# Nanobody mutations at a helical site on EngB

A lone tyrosine stands among the leucines, tryptophans and charged residues of a largely helical site on the target, the probable GTP-binding protein EngB from a Myxococcales bacterium. All structures and binding outcomes here are computational estimates, and none has been measured.

Target sequence: MSPKSRSTESLVKHATFIKSAVWPKAYPEPESYPEIAVAGRSNVGKSSLINKLTGRKQLARVSNTPGRTQLLNFFLINERFTLCDLPGFGYAKVPLSIKKQWGQMLELYLTRREPLRALLILMDIRRTPGEWERNLVTLGSAYGWGIIPIVTKADKLSRSQQKPAIQKIAKTIGLNAKQVIPCSSLNGNGMIDVWRAIQAYVDTPFVPLGDLESEAFTQDHSES

Starting nanobody sequence: QVQLVESGGGLVQPGGSLRLSCAASGFTEGIHIIGWYRQAPGKQRELVARFRDDRKTNYADSVKGRFTISGDNAKNTVYLQMNSLKPEDTAVYYCNALKLVIFGTLIPTLYWGQGTQVTVSS

Numbering is sequential along each chain, with no antibody scheme. Each candidate is made from, and compared with, the current lead, initially the starting nanobody.

## Ile107Thr

Predicted affinity increases with Ile107Thr in CDR3, which becomes the current lead. Isoleucine only grazes target Asn135, while threonine grazes both Asn135 and Glu131. Hydrogen bonding to Asn135 passes from binder Leu106 to Thr105. A hydroxyl may suit these polar surroundings.

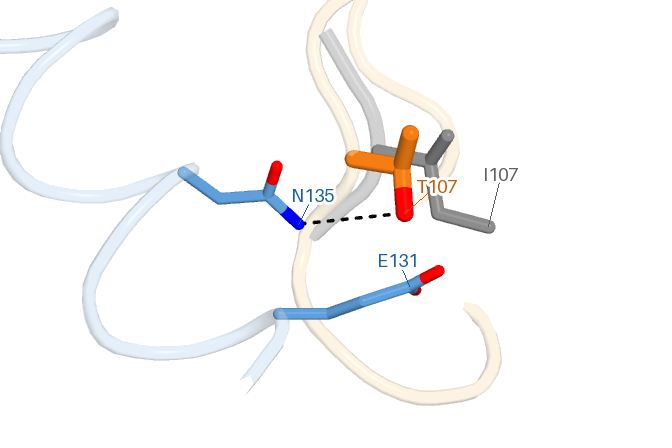
Ile107Thr, with the old side chain in gray, the new one in orange and target Glu131 and Asn135 in blue. Here and below, any dashes link polar atoms that lie close in one sampled model; the description keeps to bonds found in a majority of the models.

## Thr107Val

Thr107Val sharply decreases predicted affinity. Threonine's light contacts give way to a complex that cannot be reliably modelled. Valine has nearly the same shape but, like isoleucine, lacks the hydroxyl, suggesting that polarity matters here.

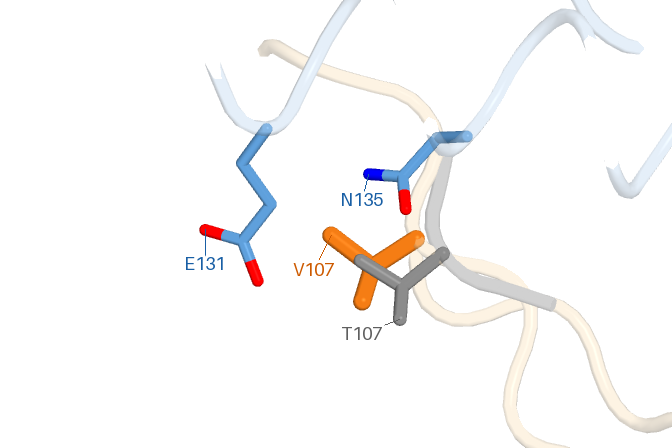
Thr107Val beside target Glu131 and Asn135.

## Pro108Asn

With Pro108Asn in CDR3, predicted affinity falls steeply. Proline rests against target Asn135 and Thr138, whereas the mutant has no dependable placement. Asparagine may be too polar to replace that packing.

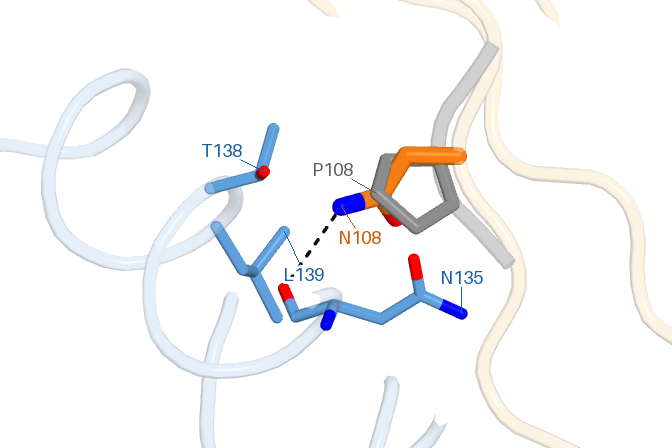
Pro108Asn with target Asn135, Thr138 and Leu139.

## Ile33Thr and Leu98Met

Pairing Ile33Thr in CDR1 with Leu98Met in CDR3 greatly decreases predicted affinity. In the current lead, Ile33 covers target Ala142 and Tyr143, and Leu98 brushes Ala142. The candidate yields no convincing complex. Disturbed hydrophobic packing is plausible, but neither mutation can be singled out.

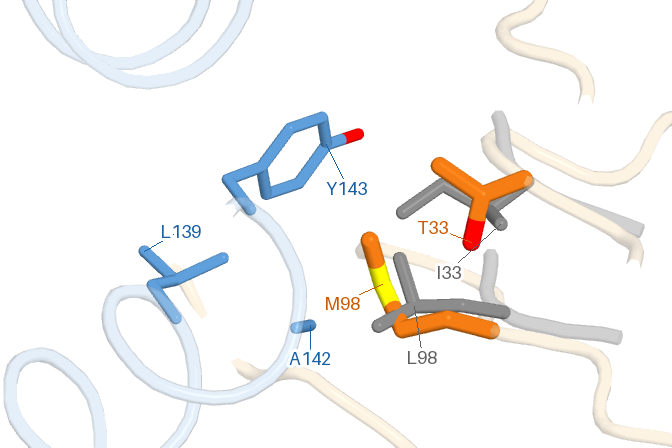
Ile33Thr and Leu98Met with target Leu139, Ala142 and Tyr143.

## His32Lys

His32Lys in CDR1 increases predicted affinity and is carried forward. Histidine only skims target Glu107 and Tyr143, while the longer, positively charged lysine forms a salt bridge with Glu107, the likely source of the gain. Elsewhere, binder Arg55 meets target Leu212, and hydrogen bonding to target Asn135 returns from binder Thr105 to Leu106.

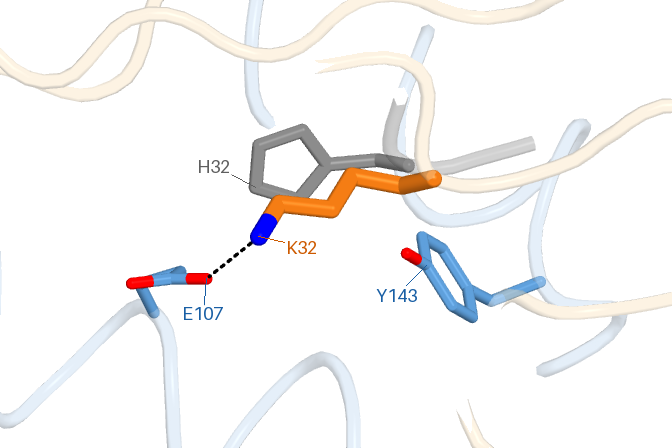
His32Lys beside target Glu107 and Tyr143.

## Lys32Ser and Arg50Val

A large decrease in predicted affinity follows Lys32Ser with Arg50Val in CDR2. Lys32 pairs with target Glu107, and Arg50 hydrogen-bonds to the backbone of target Ala142. No reliable pose emerges for the mutant. Its short side chains presumably lose both interactions, though their separate costs are unknown.

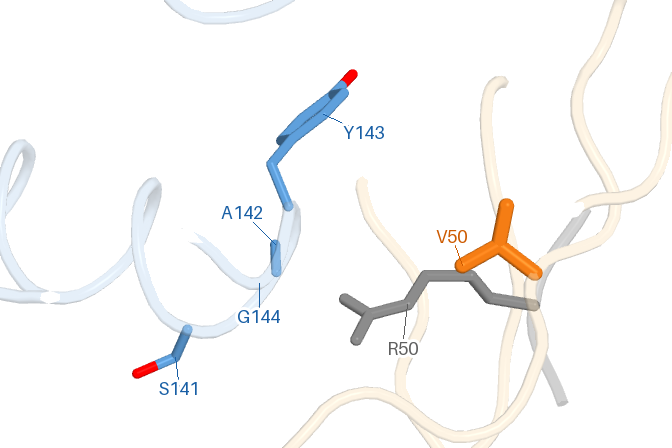
Arg50Val with target Ser141, Ala142, Tyr143 and Gly144.

## Leu98Ala

Leu98Ala lowers predicted affinity substantially. Leucine lies against target Ala142, which alanine scarcely reaches. Binder Lys32 also loses its salt bridge, and binder Ile102 leaves target Gly103 and Gln104. Leucine's bulk may therefore help seat the neighbouring loops.

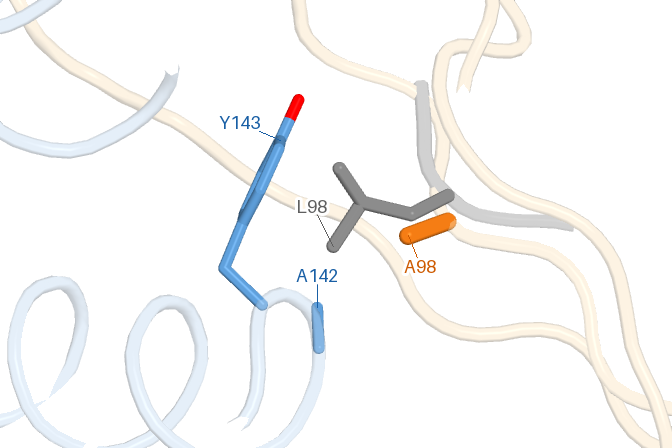
Leu98Ala beside target Ala142 and Tyr143.

## Pro108Val

Predicted affinity rises with Pro108Val, giving a new current lead. Both residues contact target Asn135, Thr138 and Leu139, but the nanobody shifts. Binder Lys32, Ile102 and Phe103 gain packing against target Glu107, Leu106 and Leu96, respectively, while binder Ile102 and Leu106 give up some other contacts. Unlike asparagine, valine preserves a nonpolar surface, and it may let the loop settle more freely than proline does.

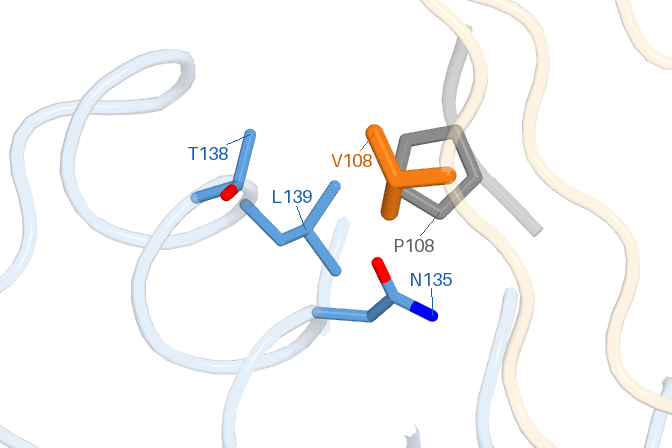
Pro108Val with target Asn135, Thr138 and Leu139.

## Arg55Gly and Leu106Val

Together, Arg55Gly in CDR2 and Leu106Val in CDR3 increase predicted affinity, and both are kept. Valine retains leucine's packing against target Trp132 and Leu136 and its backbone hydrogen bond to Asn135, but trades packing against Asn135 for Phe89. Glycine gives up arginine's contact with target Leu212.

As the pose adjusts, binder Arg50 settles against target Ala142 and binder Leu98 against target Leu139, while binder Lys56 loses its salt bridge to target Asp211. Valine may fit the hydrophobic pocket better, although either mutation could account for the gain.

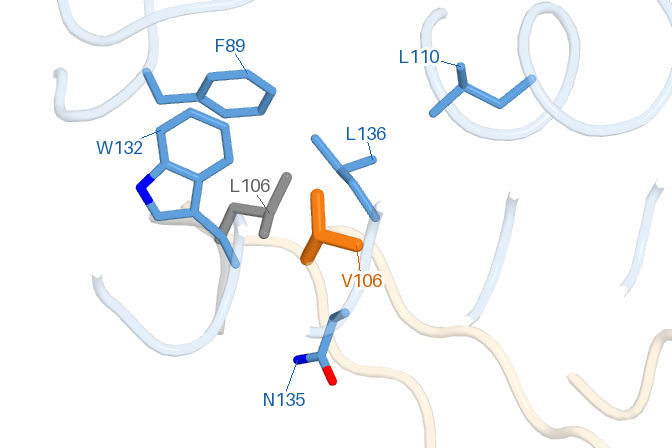
Leu106Val among target Phe89, Leu110, Trp132, Asn135 and Leu136.

## Val106Thr

Val106Thr causes a steep drop in predicted affinity. The backbone hydrogen bond to target Asn135 survives in a shifted pose, but packing against target Phe89, Trp132 and Leu136 disappears. The hydroxyl that seems useful one position along is probably costly to bury here.

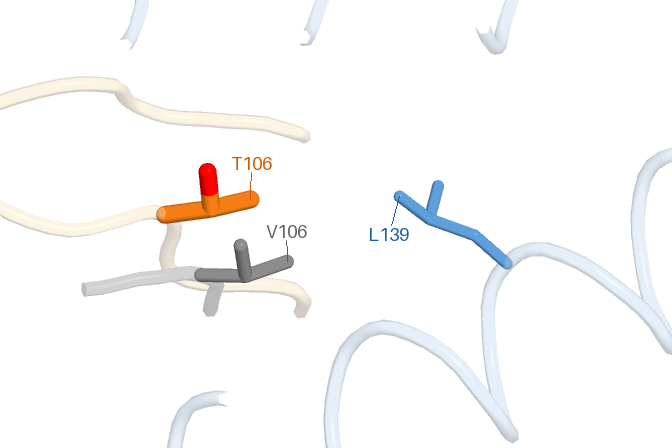
Val106Thr near target Leu139, with the old binder laid onto the new pose.

## Ile102Arg

Predicted affinity decreases markedly with Ile102Arg in CDR3. Isoleucine sits against target Trp102, Gly103, Leu106 and Glu107. Arginine gains a salt bridge to Glu107 but leaves the tryptophan and leucine, and the shifted binder loses the bridge from its Asp54 to target Arg112. A new charge pair apparently cannot repay these losses.

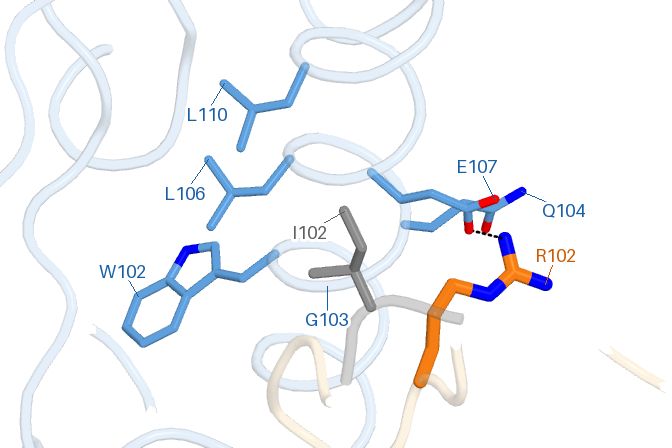
Ile102Arg with target Trp102, Gly103, Gln104, Leu106 and Glu107.

## Val106Leu and Leu110Glu

Combining Val106Leu and Leu110Glu in CDR3 strongly reduces predicted affinity. Leucine at 106 keeps target Trp132 and the backbone bond to Asn135 but misses Phe89 and Leu136. Glutamate at 110 loses the packing against target Thr138 and finds no stable partner. Both losses may contribute.

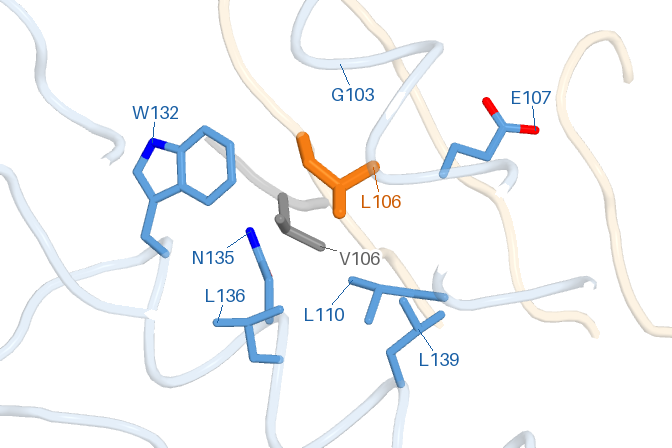
Val106Leu with target residues including Trp132, Asn135, Leu136 and Leu139.

## Leu110Arg

Leu110Arg decreases predicted affinity. Leucine's packing against target Thr138 is replaced by glancing contacts with Ala142 and Ser224. The pose moves, and binder Ile33, Arg50 and Leu98 each lose a packing contact. A nonpolar side chain seems to steady this region better than a charged one.

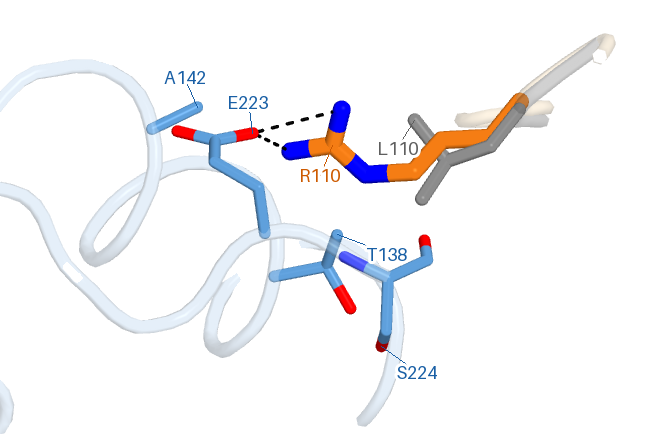
Leu110Arg with target Thr138, Ala142, Glu223 and Ser224, the old binder overlaid on the new pose.

## Val106Tyr

With Val106Tyr, predicted affinity is far lower. Tyrosine keeps the backbone hydrogen bond but lies against target Asn135 and Leu139 instead of Phe89, Trp132 and Leu136. Binder Asp54 also parts from target Arg112. The ring is probably too large for the pocket that valine occupies.

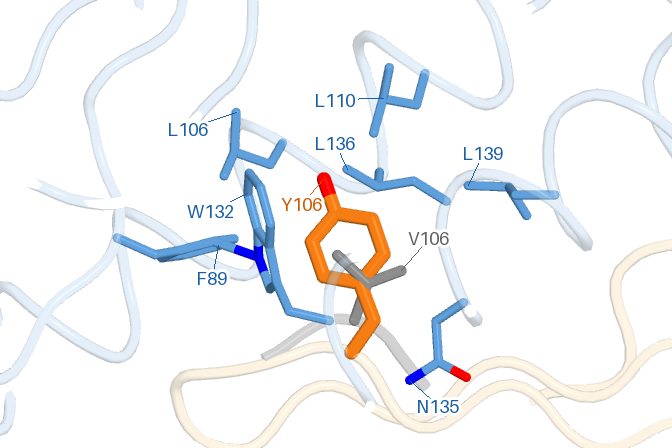
Val106Tyr with target residues including Phe89, Trp132, Asn135, Leu136 and Leu139.

## Asn58Ile and Val106Gly

Asn58Ile in CDR2 plus Val106Gly brings a large decrease in predicted affinity. Isoleucine packs against target Leu209, which asparagine only brushes, but glycine retains just the backbone bond to target Asn135, and the nanobody adopts a different pose. An emptied pocket is a plausible cause, though this pair does not isolate it.

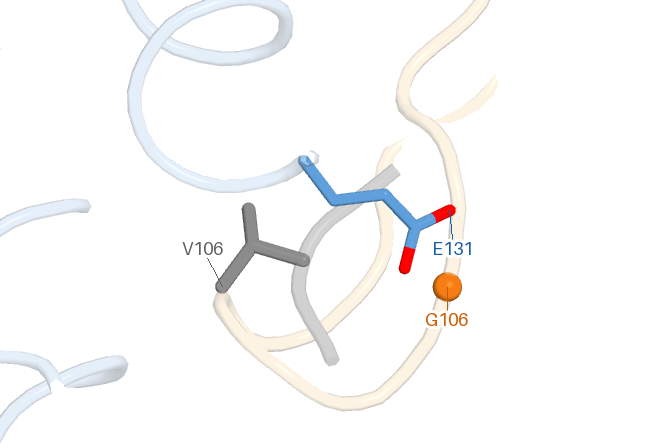
Val106Gly near target Glu131, with the old binder superimposed on the new pose.

## Arg52Gln

Predicted affinity is essentially unchanged by Arg52Gln in CDR2, so the current lead stays. Arginine hydrogen-bonds to the backbone of target Thr111 and leans on Tyr143, whereas glutamine merely grazes Tyr143. Binder Ile33 and Arg50 also lose packing against target Ala142. The contacts do not explain why this costs so little.

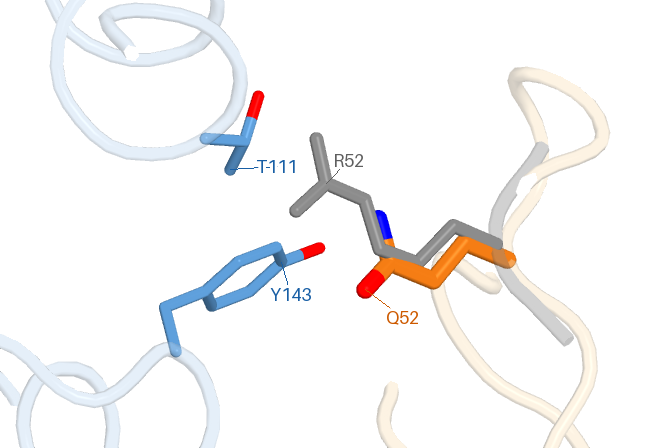
Arg52Gln beside target Thr111 and Tyr143.

## His32Lys, Arg55Gly, Leu106Val, Ile107Thr and Pro108Val

The best design in the series carries these five mutations. Its predicted affinity is far above that of the starting nanobody, and its interface is modelled with confidence.

Final sequence: QVQLVESGGGLVQPGGSLRLSCAASGFTEGIKIIGWYRQAPGKQRELVARFRDDGKTNYADSVKGRFTISGDNAKNTVYLQMNSLKPEDTAVYYCNALKLVIFGTVTVTLYWGQGTQVTVSS

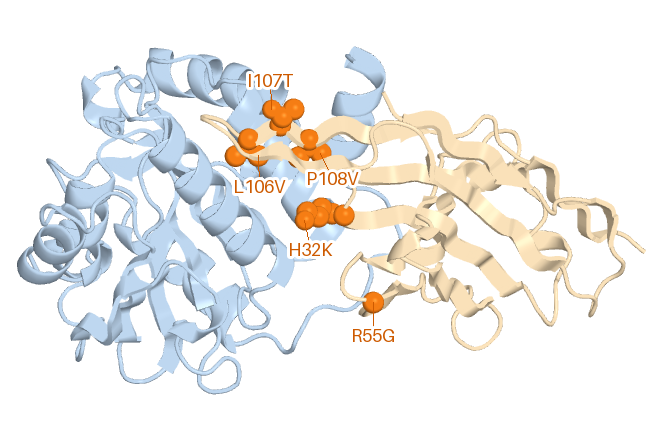
The whole final complex, with the target in pale blue, the binder in pale orange and side chains that differ from the start as orange spheres.

## What the predictions favor

The predictions favor a CDR3 that lays aliphatic side chains against the target's helices. Binder Val106 fits among target Phe89, Trp132 and Leu136, and binder Ile102 covers target Trp102 and Leu106. Binder Leu98, Val108 and Leu110 pack around target Thr138 and Leu139. Position 107 is the exception, preferring polar threonine beside target Glu131 and Asn135.

Around this core, the models favor complementary charge, most clearly binder Lys32 opposite target Glu107. Binder Asp53 and Asp54 pair with target Arg112, and Lys56 with target Glu114, though these positions are untested. Binder Ile33 and Arg50 near target Ala142 look worth keeping, on the evidence of paired mutations only, while position 52 tolerates glutamine.

The predictions disfavor a polar or bulky aromatic residue at binder position 106, a nonpolar one at 107, asparagine at 108, truncation at 98, and charge in place of hydrophobic packing at 102 or 110.